The target was outer membrane protein assembly factor BamE: MKHRIFVFIFLLSSLIAKSQTSNIMTSSEFEGIKINTTTLADLKKTKGKQSAVEKLLGPAASFSMNETETYYYFTFNGLKVDFSTMGSKPFVESFEINSNASSITIKGATVTIGDNISKLGKIVFSLGRNGAKSILFTECEDCDAFINIEFDQAANTITKISYMDMS

The starting nanobody, numbered sequentially like the target, was: EVQLVESGGGLVQPGGSLRLSCTTSTSSLIVGPMGWYRQAPGKQRELVASIAKSGDTHYADSMKGRFTISRDNARNTVFLEMNNLTTEDTAVYYCNARILTVSNKFENYWGQGTQVTVSS

Predicted complex (target, then binder):
Amino acid sequence: MKHRIFVFIFLLSSLIAKSQTSNIMTSSEFEGIKINTTTLADLKKTKGKQSAVEKLLGPAASFSMNETETYYYFTFNGLKVDFSTMGSKPFVESFEINSNASSITIKGATVTIGDNISKLGKIVFSLGRNGAKSILFTECEDCDAFINIEFDQAANTITKISYMDMS
Amino acid sequence: EVQLVESGGGLVQPGGSLRLSCTTSTSSLIVGPMGWYRQAPGKQRELVASIAKSGDTHYADSMKGRFTISRDNARNTVFLEMNNLTTEDTAVYYCNARILTVSNKFENYWGQGTQVTVSS
């Protein structure tokens, strides 16, 4: 009898912990997110090698490395991409779309800076660590990689699109 | 304000061991990968070991089998256990943390360094 009460409490906690604060995607959907015409999966396969990245994204406006060559920084028109070469993990640490010269495609919806968030269809909002509402896409509740879309709260127009891999 | 505080350096004889630690202070920022780098006189700073938030580790080839990196995520602390030290391990050892700020940007933070000296 005591074990049934413990199991019920655990299951209730699991349901509460899975409440939607982010837009959950399958692994196939998440890896198929496109920056311009390049999928996140294909970008990860470059492992930050400059020639491979530029084959996918075009010539970089700038490329640099940190002192120890453990982070690679690429700048393109309306897009920044940072790679980490530390560890055995995928090497895309982050990207940022900061102008309408670049776009993202998420679950078939293509959006860029200045687009209305309604183009994303039905979505849930998150409270960002800066206190403003944003739109979060991830594979799972406990995943360390996500897309964050910031928007002007009055106009509902996209102001920044970011990817972070915190693993 | 983020601060990284290293400890555990010092003088040790060849074949000896040291344990370095580094605590990252923050209340509002997410601490991602942490690592240890070293710089010997006249040399470039080089990666020794790194550890992801998940616990996945990476070691520079020359450190394999002698050094062990670990972390305590609850205390934002990274450790480096160094065994079978030789004079070639003499260097300043630096802690690094890659920290996600409230503006969703990764930034590198470095400690001041701790001296490790291996001599008889």
């Amino acid at each position: 009898m005591k074990h049934r009460i413990f199991v019920f409490i655990f299951l209730l906690s699991s349901l509460i912990a899975k409440s939607q604060t982010s837009n959950i995607m399958t692994s196939s959907e998440f890896e198929g997110i496109k920056i311009n015409t390049t999928t996140l999966a294909d970008l990860k396969k470059t492992k930050g090698k400059q020639s491979a990245v530029e084959k996918l994204l075009g010539p970089a406006a700038s490329f640099s490395m940190n002192e120890t060559e453990t982070y690679y920084y690429f700048t393109f028109n309306g897009l920044k991409v940072d790679f980490s070469t530390m560890g055995s993990k995928p090497f895309v640490e982050s990207f940022e779309i900061n102008s309408n010269a670049s776009s993202i495609t998420i679950k078939g919806a293509t959006v860029t800076i200045g687009d209305n968030i309604s183009k994303l269809g039905k979505i849930v909002f998150s409270l960002g660590r800066n206190g403003a509402k944003s739109i979060l896409f991830t594979e799972c509740e406990d995943c360390d990689a996500f897309i964050n879309i910031e928007f002007d709260q009055a106009a509902n127009t996209i102001t920044k699109i970011s990817y972070m891999d915190m693993s | 304000e983020v601060q990284l505080v290293e400890s555990g350096g010092g003088l040790v004889q060849p074949g000896g061991s040291l344990r370095l630690s580094c605590t990252t202070s923050t209340s509002s920022l997410i601490v991602g990968p942490m690592g240890w780098y070293r710089q010997a006189p006249g040399k470039q700073r080089e990666l020794v070991a790194s550890i992801a938030k998940s616990g996945d580790t990476h070691y520079a080839d020359s450190m394999k089998g002698r050094f062990t990196i670990s972390r305590d995520n609850a205390r934002n602390t990274v450790f480096l256990e160094m065994n079978n030290l030789t004079t070639e391990d003499t260097a300043v050892y630096y802690c690094n943390a890659r920290i996600l700020t409230v503006s969703n940007k990764f930034e590198n933070y470095w400690g001041q360094g701790t001296q490790v000296t291996v001599s008889s």

Every structure and effect on binding described here was computed, not measured.

Round 1 tried A52->N/R98->K on the binder. A52 in CDR2 grazed target S167, while R98 in CDR3 lay against target Y71 and formed a salt bridge with E93. The variant was predicted to bind far less tightly than the starting design, which remained the incumbent. No reliable pose emerged. Lysine preserves the positive charge, so arginine's shape may have mattered, although N52 could also have been responsible.

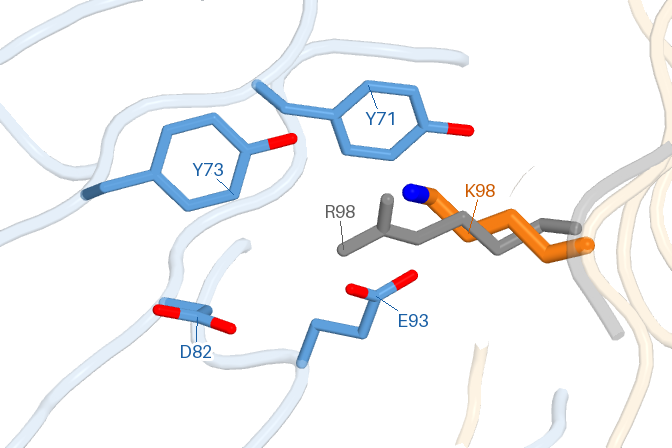
R98->K overlaid on the earlier pose near target Y71 and E93, with the old side chain gray, the new orange and target residues blue. Dashes in these pictures mark polar contacts in a single prediction; the text follows the consensus of the predictions, so the two can differ.

Round 2 paired R98->Q/F106->L, replacing the same arginine and a CDR3 ring that rested on target E93, S94, M164 and M166. The change was modelled as strongly affinity-reducing. The binder could not be placed with confidence, plausibly because neutral glutamine cannot form the salt bridge.

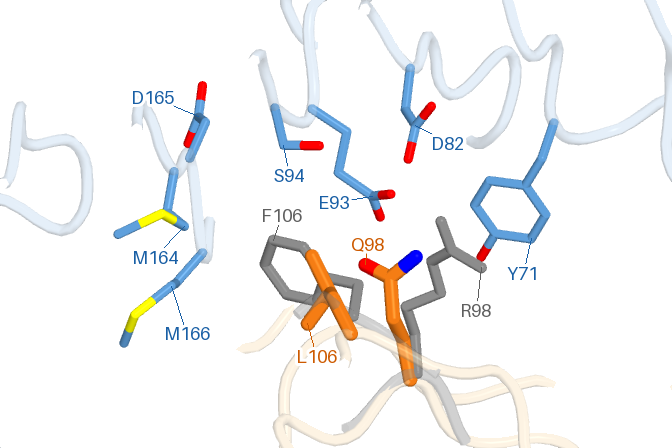
R98->Q/F106->L overlaid on the earlier pose near target Y71, E93, M164 and M166.

Round 3 made the single substitution N104->D in CDR3, where asparagine hydrogen-bonded to target R129 and touched M164. The computed result was a gain in binding over the incumbent. Aspartate kept the M164 contact, formed a salt bridge with R129 and hydrogen-bonded to target N148. These gains apparently outweighed repulsion from the target's nearby E150, and D104 was carried forward.

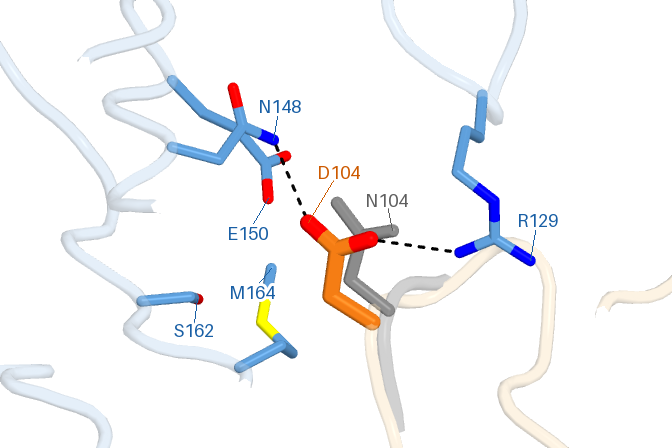
N104->D among target R129, N148, E150 and M164.

Round 4 tried L100->A in CDR3. The leucine lay against target R129, M164 and M166, with a backbone hydrogen bond to R129. Adopting alanine would, by prediction, have brought a large loss of binding. No dependable pose was found, but a methyl group was probably too small to cover the two methionines.

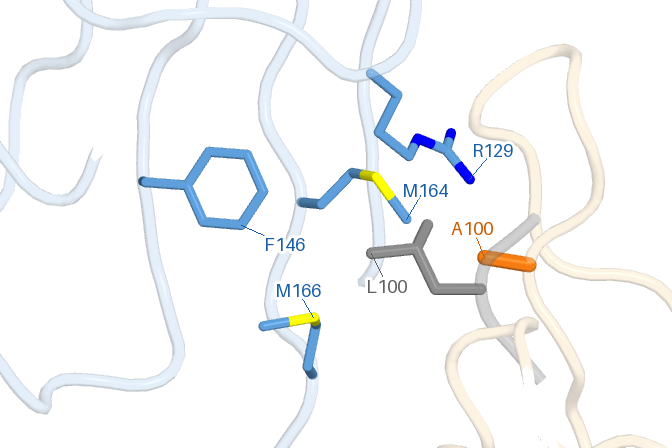
L100->A beside target R129, F146, M164 and M166.

Round 5 combined G32->I/R98->A. G32 in CDR1 brushed target M166, and R98 engaged target Y71 and E93. The variant was expected to bind much more weakly than the incumbent. Its placement was uncertain, and either the lost charge or the added CDR1 bulk could have been the cause.

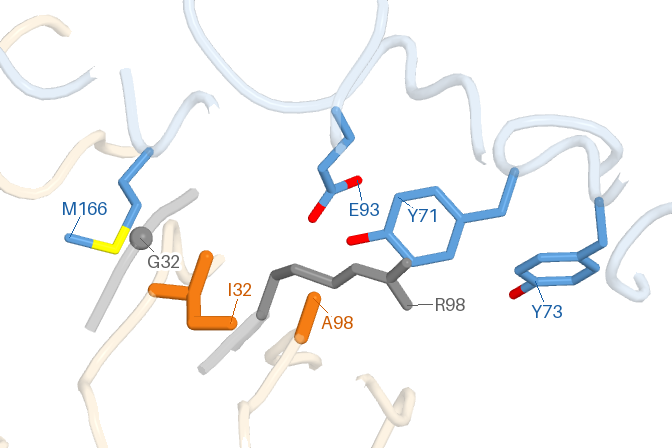
G32->I/R98->A near target Y71, E93 and M166.

Round 6 introduced A52->Q/R98->Y, altering the light touch on target S167 and the contacts with Y71 and E93. The pair was predicted to reduce affinity sharply. It gave no trustworthy pose. Tyrosine can pack against another ring but offers a glutamate no positive charge, which may have contributed.

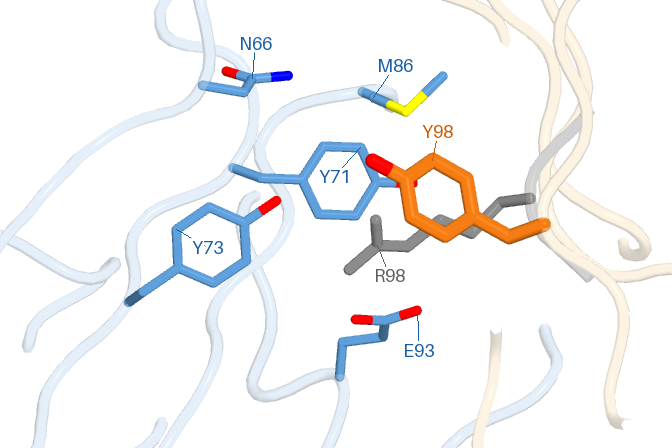
R98->Y near target Y71, Y73 and E93.

Round 7 tested F106->G/N108->G in CDR3. F106 covered target E93, S94, M164 and M166, while N108 skimmed target N66, Y71 and Y73. Modelled binding showed a large loss relative to the incumbent. The pose was unresolved; two glycines probably removed packing surface and loosened the loop.

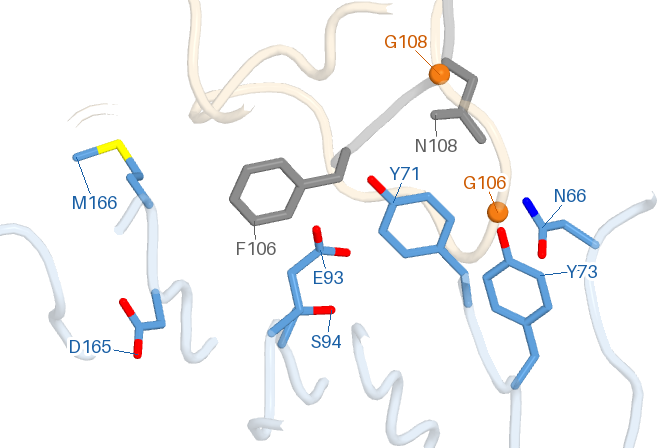
F106->G/N108->G overlaid on the earlier pose near target Y71, Y73, E93 and M166.

Round 8 made D56->F/L100->W. D56 in CDR2 had no consistent partner in the incumbent, whereas L100 met target R129, M164 and M166. Taking on both rings was predicted to weaken binding greatly. No convincing complex emerged. Tryptophan may have been too bulky for the leucine's place, though its effect was not isolated.

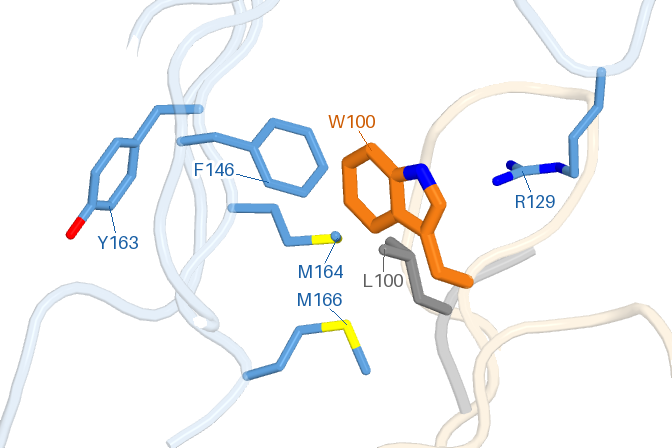
L100->W beside target R129, F146, M164 and M166.

Round 9 tried L100->G/D104->E, changing two residues that each contacted target R129 and M164. The variant was computed to bind far less tightly than the incumbent. G100 made no lasting contact, and E104 only grazed target K160 and M164. Binder V102 reached target F146, but binder I30 and T101 lost their hold on R129, suggesting that the network around that arginine had come apart.

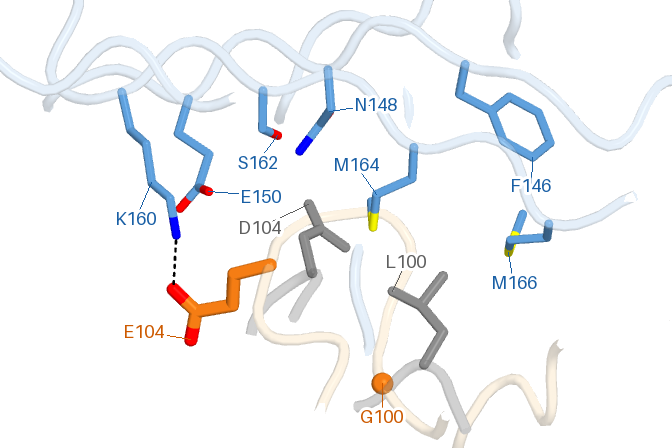
L100->G/D104->E near target N148, K160, M164 and M166.

Round 10 tested R98->W alone, at the contact with target Y71 and E93. The substitution was modelled as severely affinity-reducing. No reliable pose was obtained, and this time the loss belonged to position 98 alone. A large, flat side chain apparently could not stand in for the charged one.

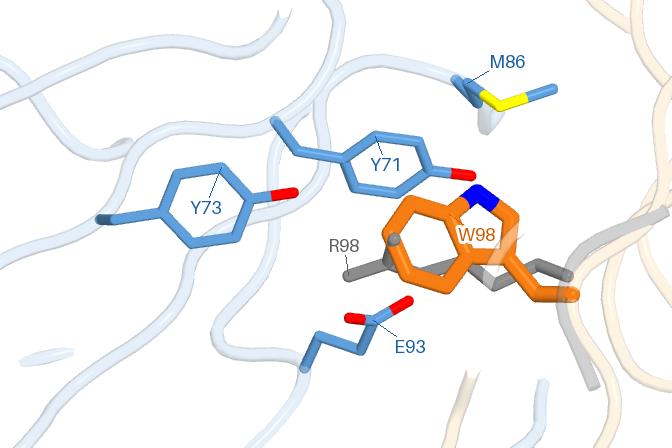
R98->W overlaid on the earlier pose near target Y71, Y73, M86 and E93.

Round 11 combined R98->E/D104->Y, replacing the salt-bridge partners of target E93 and R129. The predicted result was a steep fall in binding relative to the incumbent. The geometry remained uncertain, but neither original charge pair could survive, and glutamate would probably have repelled E93.

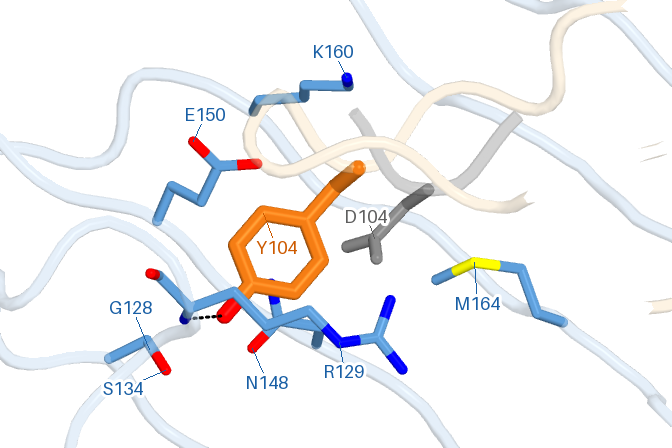
D104->Y near target R129, N148, E150 and M164.

Round 12 made S50->L/K53->G in CDR2. S50 touched target M86 and hydrogen-bonded to its backbone, while K53 formed a salt bridge with target D144. Adopting the pair was expected to bring a loss of binding. L50 rested against target T70 and M86, and G53 brushed M166 and S167. The added packing seemingly failed to repay the lost polar interactions.

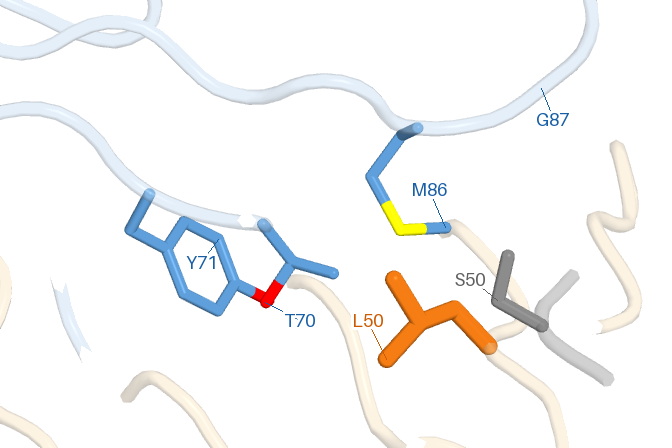
S50->L beside target T70, M86 and G87.

Round 13 tried P33->R/V102->L. P33 in CDR1 only skimmed target M166 and S167, as V102 in CDR3 did target R129 and N130. The variant was predicted to bind more tightly than the incumbent. R33 settled against target M86 and L102 against R129. Binder D56 and H58 gained hydrogen bonds to the backbones of target S88 and G87, respectively, although H58 lost its packing there. Longer side chains probably closed gaps, but the credit could not be divided. Both substitutions were kept.

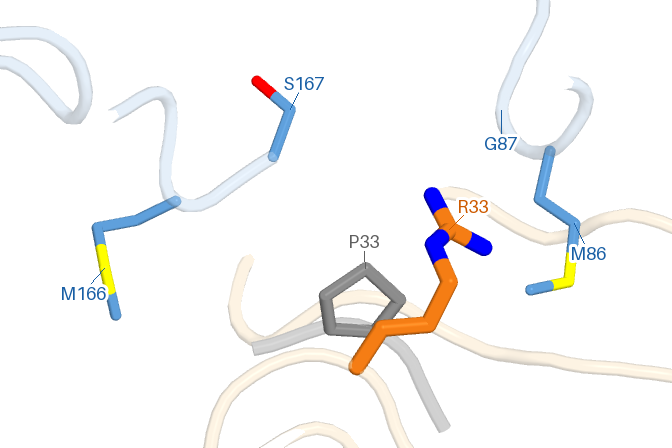
P33->R near target M86, G87, M166 and S167.

Round 14 placed L100->D against target R129, M164 and M166, all of which the leucine touched. The change was computed to be affinity-reducing. Aspartate formed a salt bridge with R129 and still met M164, but no longer reached M166. Amid other shifts, binder T101 lost its backbone hydrogen bond to R129. A new charge pair was apparently a poor exchange for nonpolar coverage.

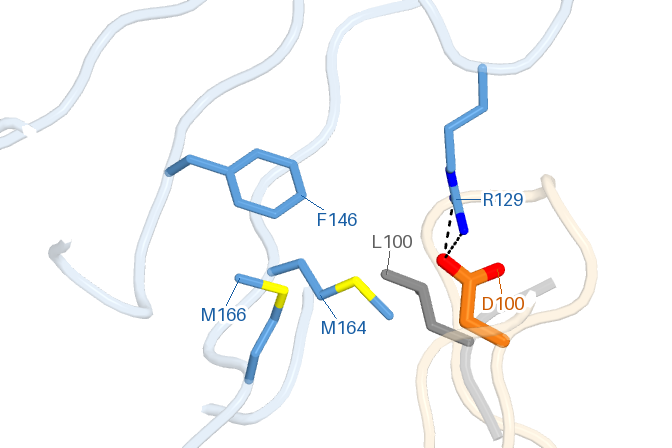
L100->D beside target R129, F146, M164 and M166.

Round 15 tested L102->R, where leucine leaned on target R129. The modelled result was parity in binding with the incumbent. Arginine made the same contact despite the like charge, suggesting that its hydrocarbon stem could serve as leucine did. L102 stayed.

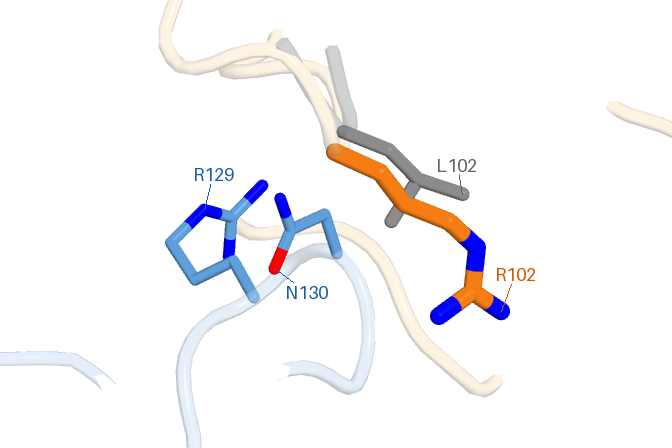
L102->R beside target R129 and N130.

Round 16 tried F106->L alone, at the contact with target E93, S94, M164 and M166. Taking on leucine was predicted to leave binding about the same. It kept all those partners but S94, while binder D104 slipped away from M164. Hydrophobic bulk therefore seemed sufficient without a ring. This pointed to R98->Q as the likelier problem in round 2, although the incumbent had since changed. F106 was retained.

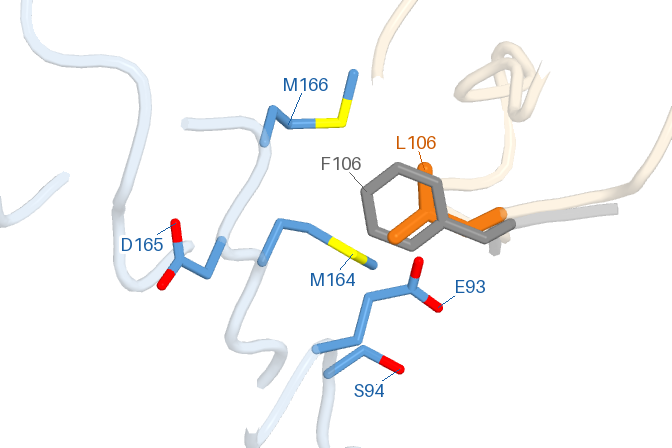
F106->L among target E93, S94, M164 and M166.

Round 17 paired D56->N/N108->D. D56 touched target G87 and hydrogen-bonded to the S88 backbone, while N108 grazed target Y71 and Y73. The variant was expected to bind more tightly than the incumbent. The new residues' own contacts did not explain this, since N56 merely brushed target S167 and D108 target Y71. However, binder K53 gained packing and a backbone-to-backbone hydrogen bond with target M166, and binder S54 met S167. CDR2 may thus have settled more closely against the target's C-terminus. Both substitutions were carried forward.

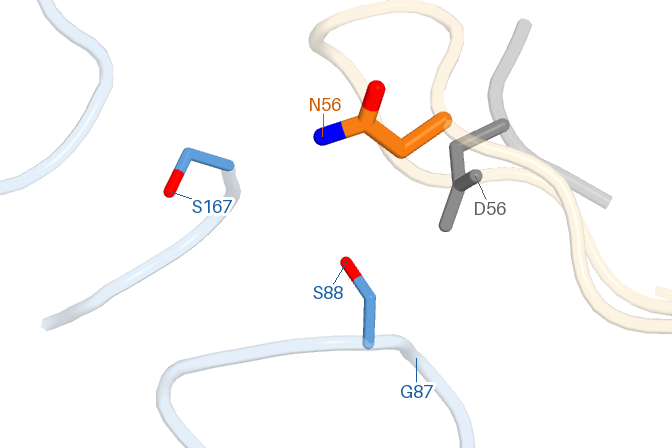
D56->N near target G87, S88 and S167.

Round 18 made L100->G, removing the side chain that lay on target R129, M164 and M166. The substitution was predicted to reduce affinity. Glycine scarcely reached M164, and binder I30 and T101 again lost contacts with R129. Binder L102 found target F146, while binder D104 and K105 formed salt bridges with target K160 and D82, respectively. These may have cushioned the loss, which was milder than alanine's on an earlier incumbent.

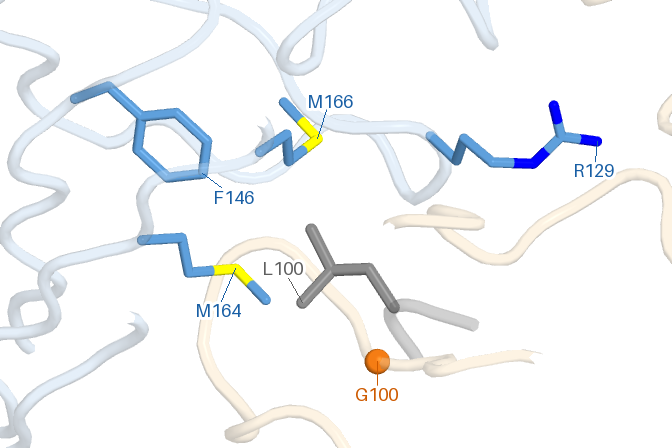
L100->G beside target R129, F146, M164 and M166.

The best design came from round 17, carried P33->R/D56->N/V102->L/N104->D/N108->D, and was predicted to bind far better than the start, with a confidently modelled interface: EVQLVESGGGLVQPGGSLRLSCTTSTSSLIVGRMGWYRQAPGKQRELVASIAKSGNTHYADSMKGRFTISRDNARNTVFLEMNNLTTEDTAVYYCNARILTLSDKFEDYWGQGTQVTVSS

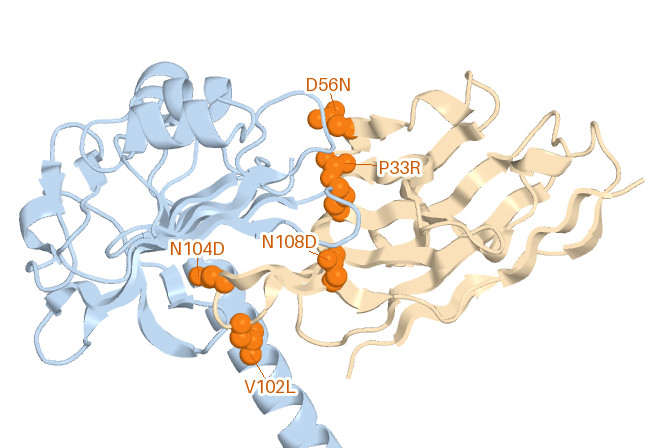
The final complex, with the target pale blue, the binder pale orange and side chains that differ from the start as orange spheres.

The predictions favored a binder whose CDR3 combined matched charges with nonpolar packing. They preferred arginine at 98 against target Y71 and E93, leucine at 100 over target R129, M164 and M166, and aspartate at 104 to pair with R129. Position 106 accepted phenylalanine or leucine, and 102 accepted leucine or arginine. Backbone hydrogen bonds from binder T101 and S103 to target R129 and K160, with a salt bridge from binder K105 to target E96, completed this core.

Around it, the favored design set binder I30 against target R129 and M166, binder R33 against target M86, and binder K53 beside target D144 and M166. N56 and D108 were favored as a pair, perhaps indirectly. The predictions argued against replacing R98 and against making position 100 tiny or acidic. With less certainty, because the substitutions came in pairs, they also discouraged tryptophan at 100, larger residues at 104, and glycine at 53 or 106.